# Editing a minibinder against a 2Fe-2S ferredoxin

The target was a 2Fe-2S ferredoxin from Myxococcota.

Target sequence: MPKVTYRGGPDQERTIEAESGVSLLEIAEHNDVKMGSACGGVCACSSCHCYVVEGEDSLDEASDAEEDRLDMAFEVRPNSRLGCQVKLGDEDLVVELSQESIEVWFNEHPEHRPKAG

Starting binder sequence: SREEFLRALEEAFEEDDVDAFWDALIDFMEEAEEGEAEFYRRRLRRMREREGERYFDHFRDMYDILREKGFSEDRIVDIIQREARNHVYLMRQ

Folding the sequences together gives this model.
């Protein structure tokens, strides 16, 4: 089974085996990776913004709908994708969480924010 | 109320009324902590000043997508409110 490695989050790096065709957001949610998801994965927001560091050639190109949502994303790079729209192919992926997605995750889970003071 | 908020947004989207959209969004602050309501309103006003039409288009697209997907009205309000709050926190000063 192919593997997805998630980097750049508040937790240590995680490598997860998953079936081809499952989205990066779904994998993240089932494995306690802190990827934001304001719209719940229907391509209506950019909360699941991430960067595909390795394995990009194995992925389908972003659709027009994904590109439209990425226009509202913060700190877009050439390898920016939306985690809800990227489905794991037959090859391993390395994915970096964006600061946008991490911040959104904590906004949605304020009880997990580090306490001040 | 949540229903009144959604109806105001829907009317604003239908009439292409950017000002009505922002008035509704700024006036309705669900889940804001008592000490943070003015912070949220101030940031929303700045979003309006800087890119008001761009955000209007974005939220209208979001609303249309959620309706097309069959989301309940309560869930649509939740998602719109979350999106507004997320951009408030992500906006640079």
């Amino acid at each position: 089974m192919p593997k997805v490695t998630y980097r750049g989050g508040p937790d240590q790096e995680r490598t997860i085996e998953a079936e081809s065709g499952v989205s990066l957001l779904e994998i993240a949610e089932h494995n306690d990776v802190k990827m934001g998801s304001a719209c719940g994965g229907v391509c209506a927001c950019s909360s699941c913004h991430c960067y595909v560091v390795e394995g990009e050639d194995s992925l389908d190109e972003a659709s027009d709908a994904e590109e439209d949502r990425l226009d509202m994303a913060f700190e877009v790079r050439p390898n920016s994708r939306l985690g809800c729209q990227v489905k794991l192919g037959d090859e391993d992926l390395v994915v970096e969480l964006s600061q946008e997605s991490i911040e959104v995750w904590f906004n949605e889970h304020p009880e997990h924010r580090p306490k001040a003071g | 109320s949540r229903e009144e908020f959604l109806r105001a947004l829907e009317e604003a989207f239908e009439e292409d009324d950017v000002d009505a959209f922002w008035d509704a969004l700024i006036d309705f602050m669900e889940e804001a902590e008592e000490g943070e309501a003015e912070f949220y309103r101030r940031r929303l006003r700045r979003m309006r000043e800087r890119e008001g039409e761009r955000y209007f288009d974005h939220f209208r697209d979001m609303y249309d997508i959620l309706r097309e997907k069959g989301f309940s009205e309560d869930r649509i309000v939740d998602i719109i409110q979350r999106e507004a709050r997320n951009h408030v926190y992500l906006m640079r000063q």

All structures and binding outcomes here were predicted from modeled complexes, not measured.

## Candidate 1: H58→I and R92→Y

In the model, H58→I with R92→Y appeared to weaken binding relative to the starting design. Like the histidine, I58 on binder helix 4 rested against target M72, but binder R54 and Y55 lost that methionine, and binder M62 lost target C45. Loop position 92 made no lasting contact either way, so the branched isoleucine may have unsettled helix 4.

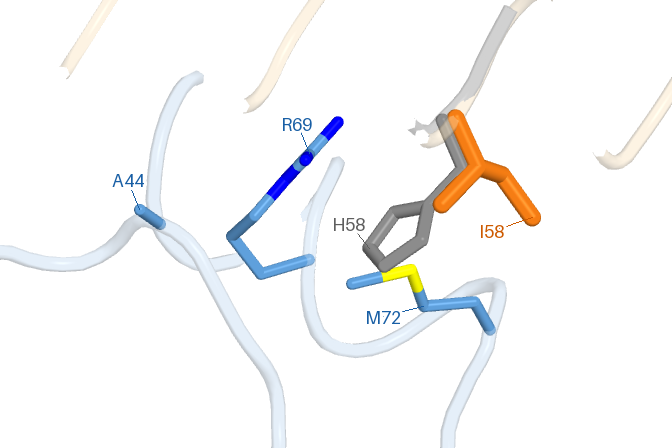
H58→I near target A44, R69 and M72, with the old side chain gray, the new one orange and target residues blue. These views use one predicted model apiece and draw its polar contacts as dashes; the description keeps to bonds found in a majority of the models.

## Candidate 2: F71→W and Y89→I

The F71→W, Y89→I variant's predicted affinity was about unchanged. The larger ring at binder loop position 71 still lay against target V42, while position 89 on helix 5 traded target N107 for E103. Neither edit was kept.

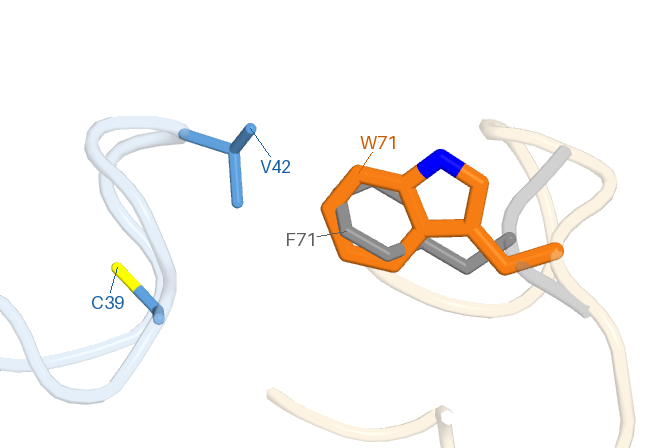
F71→W near target C39 and V42.

## Candidate 3: E83→D and H87→R

Introducing E83→D and H87→R on helix 5 gave tighter predicted binding. Binder H87 had simply leaned on target F74; arginine kept that contact and added hydrogen bonds to target S46 and the M72 backbone. Position 83 only grazed the target with either acid. Arginine's reach and hydrogen-bond donors offered the likelier explanation, though neither edit was tested alone. Both were carried forward.

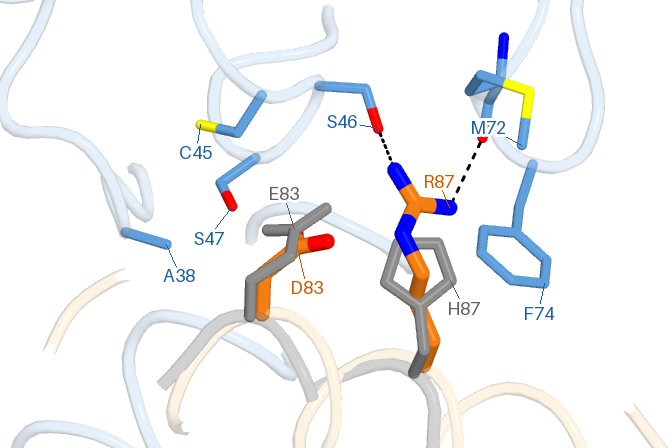
H87→R and E83→D near target C45, S46, S47, M72 and F74.

## Candidate 4: Y55→W and Y89→E

The Y55→W, Y89→E variant was predicted to be a worse binder than the best design so far. Tryptophan preserved helix 4's contact with target M72. Binder Y89 had touched target N107, whereas glutamate sat near target E103, where like charges probably repelled. Binder R87 also gained a salt bridge to target E100 but left F74.

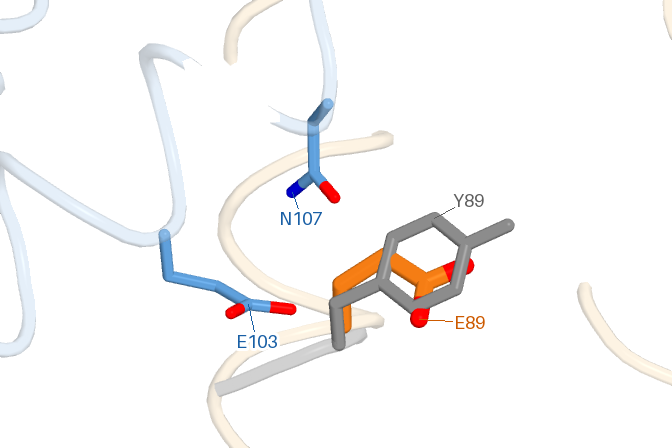
Y89→E near target E103 and N107.

## Candidate 5: R87→H and Y89→F

The binder with R87→H and Y89→F was a weaker predicted hit than the best design so far. Histidine lost both of arginine's hydrogen bonds and only brushed target M72 and F74. Binder F89 touched target E103 instead of N107, and binder R82 lost its salt bridge to target E108. This supported a role for R87, although the second edit clouded the comparison.

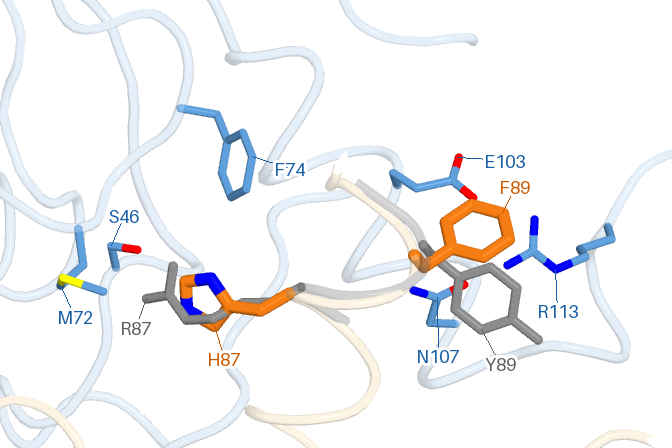
R87→H and Y89→F near target S46, M72, F74, E103 and N107.

## Candidate 6: Y55→R and L90→Y

In the model, Y55→R with L90→Y appeared to leave the binder far worse at binding. Binder Y55 had lain against target M72, and L90 on helix 5 had nestled among target F74, E100 and E103. The variant could not be placed reliably, so its contacts were unknown. Tyrosine may have been too bulky at 90, or arginine a poor partner for methionine.

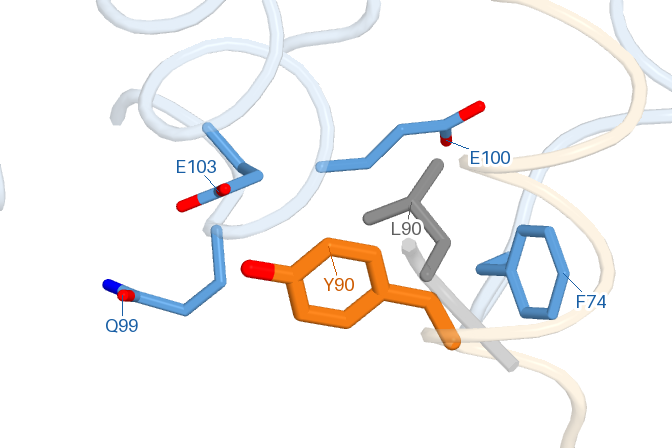
L90→Y near target F74, Q99, E100 and E103.

## Candidate 7: M62→Q and R82→K

The M62→Q, R82→K variant's predicted affinity increased. On helix 4, methionine had touched target A44 and C45; glutamine stayed against A44 and hydrogen-bonded to its backbone. On helix 5, lysine merely skimmed target A38, giving up arginine's hydrogen bond to that backbone and its salt bridge to target E108. Glutamine's amide, well suited to exposed loop backbone, may have outweighed those losses. Both edits were retained.

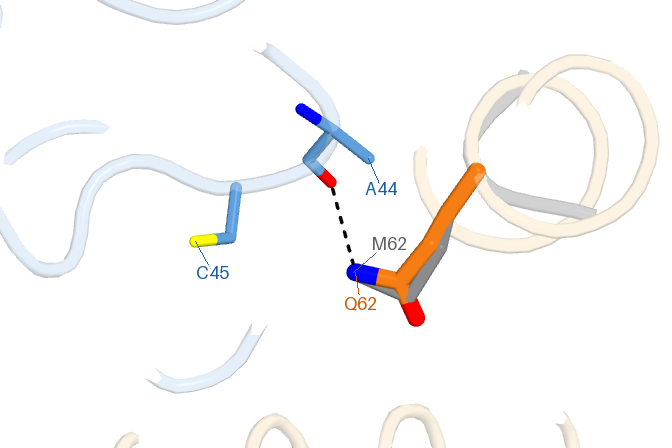
M62→Q near target A44 and C45.

## Candidate 8: H58→Y and I79→Y

With H58→Y and I79→Y, predicted binding became much looser. Binder Y58 kept target M72 and added contact with R69, including a backbone hydrogen bond. Y79 on helix 5 kept target C39 and added A38, while binder K82 formed a salt bridge to target E108. These gains did not explain the decline, although the two large rings may have strained the fit.

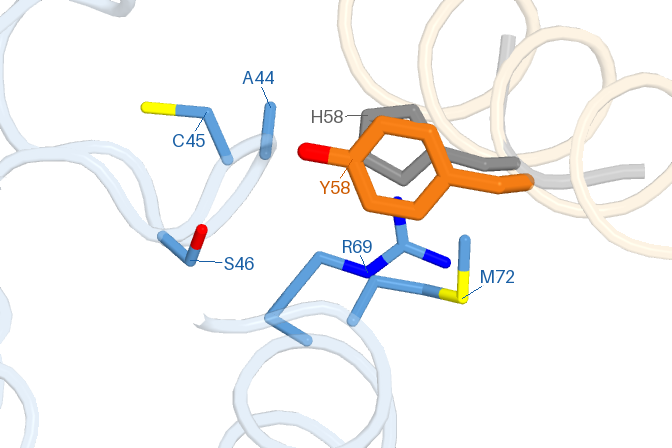
H58→Y near target A44, C45, R69 and M72.

## Candidate 9: I65→E and L90→F

The I65→E, L90→F variant was predicted to bind far worse than the best design so far, and no dependable complex emerged. Binder I65 on helix 4 had covered target A44, a nonpolar spot where burying a charge would be costly. Phenylalanine, like tyrosine earlier, may have overfilled binder L90's site among target F74, E100 and E103. Either edit could have been responsible.

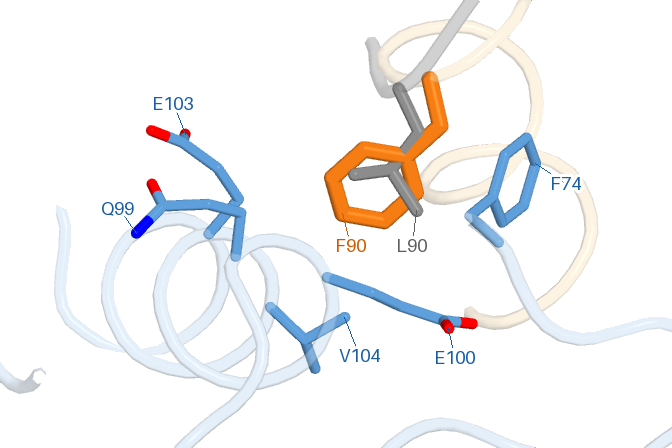
L90→F near target F74, E100, E103 and V104.

## Candidate 10: N86→W and Y89→N

The binder with N86→W and Y89→N was a much weaker predicted hit. Binder N86 on helix 5 had touched target V104 and hydrogen-bonded to N107. Tryptophan spread across target S46, S47, E100 and V104 but lost that bond, and binder I79 came away from target C39. Position 89 made only glancing contacts before and after, which pointed tentatively to crowding at 86.

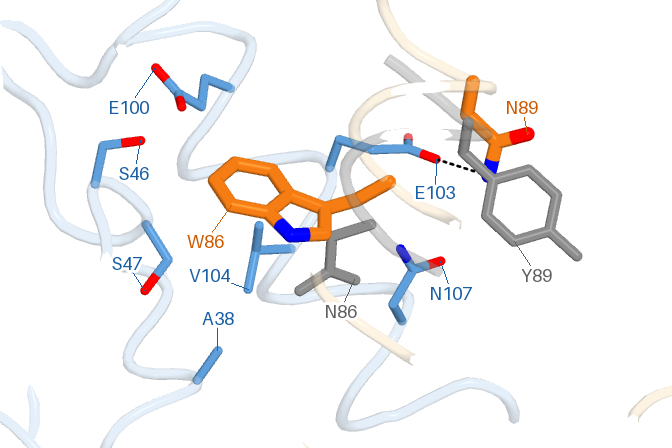
N86→W and Y89→N near target S46, S47, E100, V104 and N107.

## Candidate 11: E34→P and I79→V

In the model, E34→P with I79→V appeared to improve binding. The smaller valine kept isoleucine's contact with target C39, and binder loop position 34 had no persistent target contact in either form. The contacts therefore left the gain unexplained; proline might have stiffened the loop, or valine eased the fit. Both edits joined the best design so far.

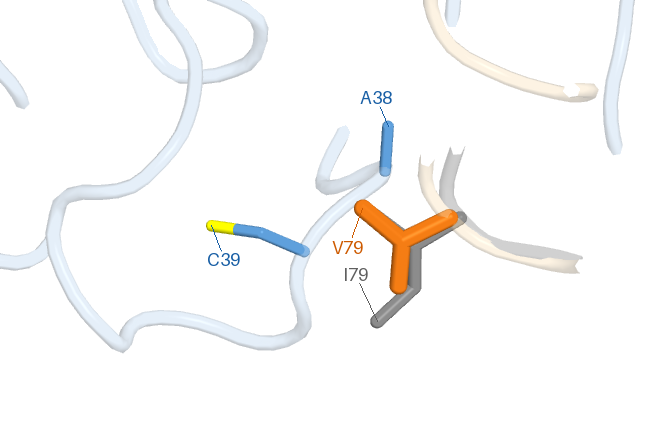
I79→V near target A38 and C39.

## Candidate 12: K69→N and E73→D

The K69→N, E73→D variant's predicted affinity was essentially maintained. Asparagine on helix 4 touched target V42 as lysine had, suggesting that this contact needed no positive charge. Binder position 73 on helix 5 formed no regular contact with either acid. The edits were not adopted.

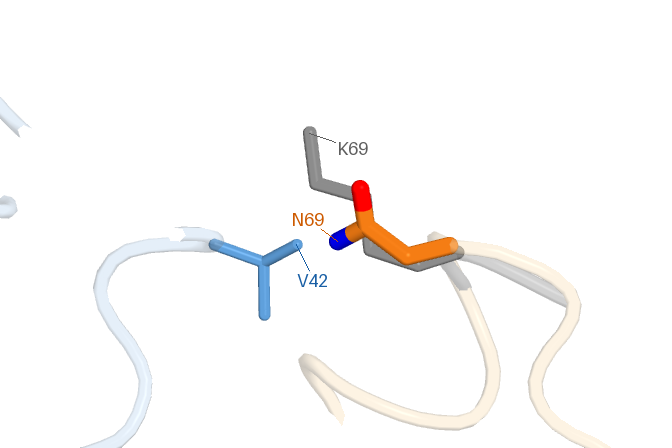
K69→N beside target V42.

## Candidate 13: K82→G and Y89→L

Introducing K82→G and Y89→L loosened predicted binding. In the best design so far, binder K82 lay against target E108. Glycine removed that contact and may also have made helix 5 less stable. Binder L89 only grazed target N107, as tyrosine had, while binder L66 lost its contact with target A44.

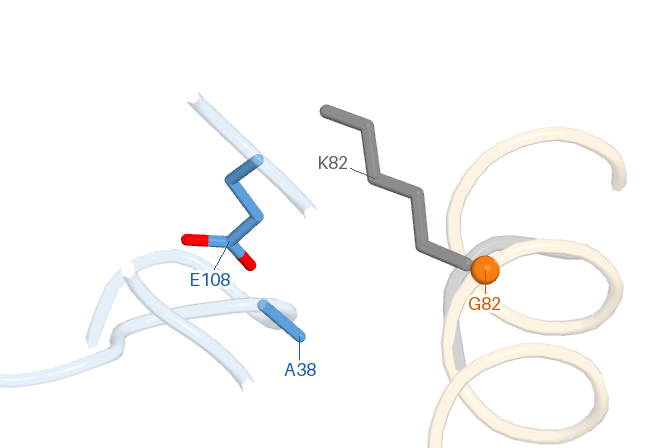
K82→G near target A38 and E108.

## Candidate 14: E4→A and K69→N

The E4→A, K69→N variant was predicted to bind about as well as the best design so far. Binder position 4 on helix 1 stayed outside the interface, and N69 again preserved the contact with target V42, consistent with a tolerant position. Neither edit was carried forward.

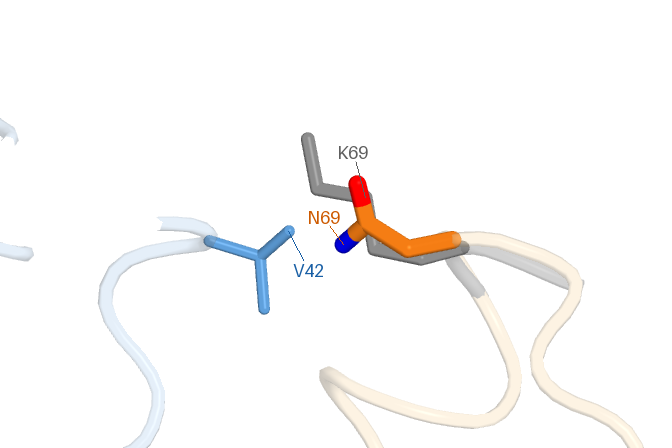
K69→N next to target V42.

## Candidate 15: V79→T and D83→R

The binder with V79→T and D83→R was a far weaker predicted hit, with no trustworthy placement on the target. Binder V79 had touched target C39, and D83 had just reached A38 and C45. Threonine's hydroxyl may have spoiled a nonpolar contact, or the long, oppositely charged arginine may not have fitted beside this cysteine-rich loop.

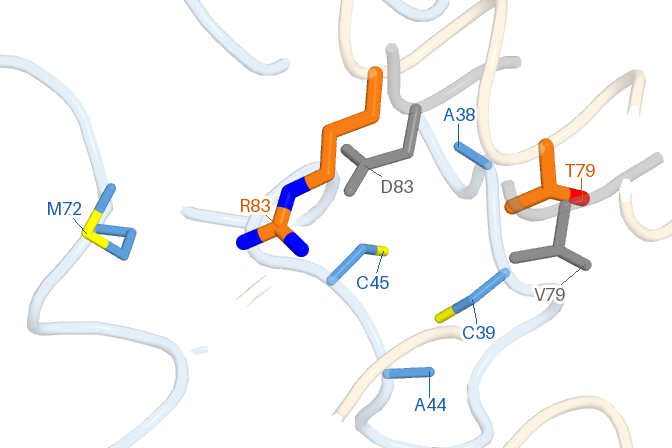
V79→T and D83→R near target A38, C39, A44 and C45.

## Candidate 16: R87→P and M91→L

In the model, R87→P with M91→L appeared to leave binding much worse, and the binder's position was uncertain. Proline could not supply binder R87's hydrogen bonds to target S46 and the M72 backbone, and it would be expected to disrupt helix 5. Binder loop residue M91 had only brushed target F74, making proline the likelier cause.

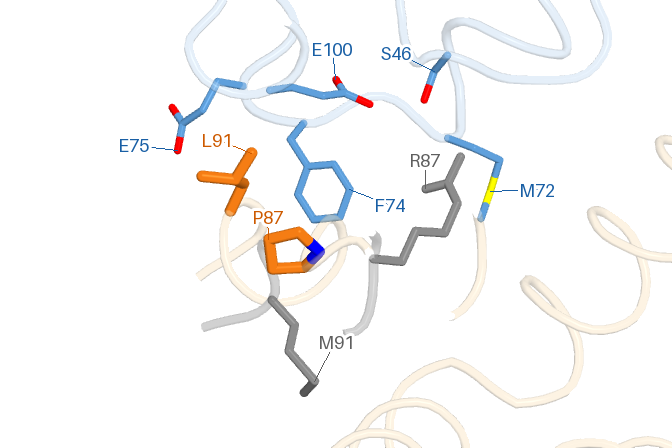
R87→P and M91→L, overlaid on the earlier design's pose, near target S46, M72 and F74.

## Candidate 17: R2→E and E4→A

The R2→E, E4→A variant's predicted affinity held roughly level. Neither helix 1 position engaged the target before or after, which probably explained why their charges mattered little. The edits were set aside.

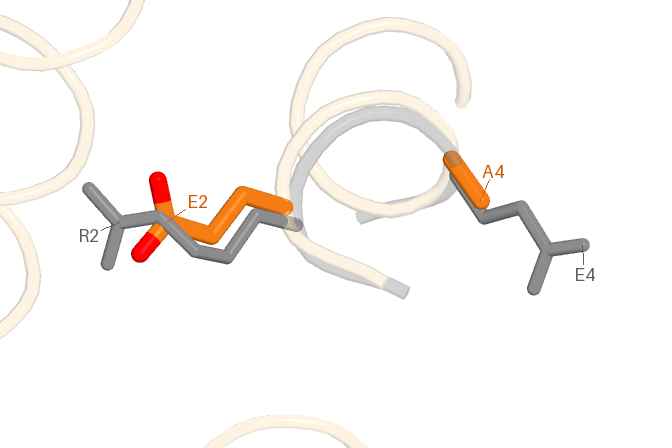
R2→E and E4→A, with no target residue close enough to be drawn.

## Candidate 18: I65→F and N86→F

With I65→F and N86→F, predicted binding loosened sharply. Binder F65 kept target A44 and added C43. F86 touched target A38, S47, F74, E100 and V104 but lost the hydrogen bond to N107. Binder R75 and K82 gained contacts with target C39 and A38, respectively. However, binder D61 lost its salt bridge to target R69, and binder Q62 and K69 left target A44 and V42. The rings may have levered helix 4 out of place.

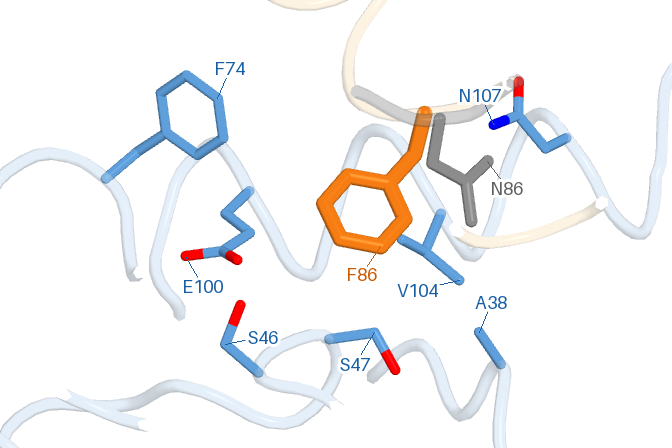
N86→F near target A38, S47, F74, E100, V104 and N107.

## The best design and what the predictions favored

Candidate 11 was the best overall, carrying E34→P, M62→Q, I79→V, R82→K, E83→D and H87→R. Its modeled interface was confident, and its predicted binding was far better than the starting design's.

Final binder sequence: SREEFLRALEEAFEEDDVDAFWDALIDFMEEAEPGEAEFYRRRLRRMREREGERYFDHFRDQYDILREKGFSEDRIVDVIQKDARNRVYLMRQ

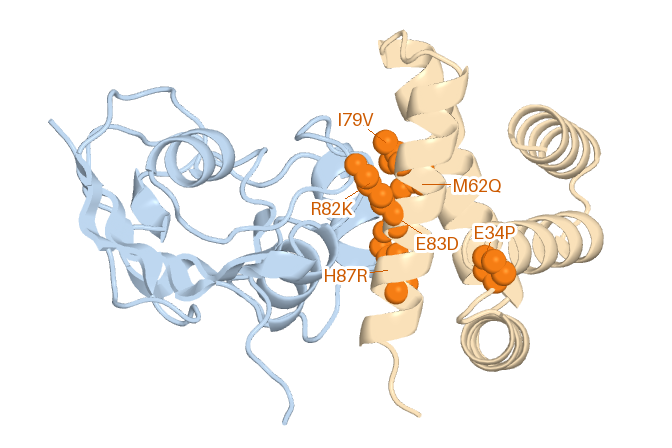
The whole final complex, with the target pale blue, the binder pale orange and side chains that differ from the start as orange spheres.

Because edits came in pairs, individual preferences remained inferences. On helix 4, the predictions favored keeping binder R54, Y55 and H58 around target M72, and acidic D61 opposite target R69. Target A44 suited a hydrogen-bonding glutamine at binder position 62, alongside aliphatic I65 and L66. Target V42 was more accommodating, accepting lysine or asparagine at binder position 69 and phenylalanine or tryptophan at 71.

On helix 5, the predictions favored a small nonpolar residue at 79 against target C39, lysine at 82 near target E108, and a short acid at 83. Binder R85 and the compact amide of N86 hydrogen-bonded to target N107. Arginine suited position 87, reaching target S46 and the M72 backbone, and leucine suited 90, beside target F74.

The predictions argued against large rings at binder positions 58, 65, 79, 86 and 90, even where they added contacts. They also disfavored charge at 65, an acid at 89 near target E103, arginine at 83, and glycine or proline within helix 5.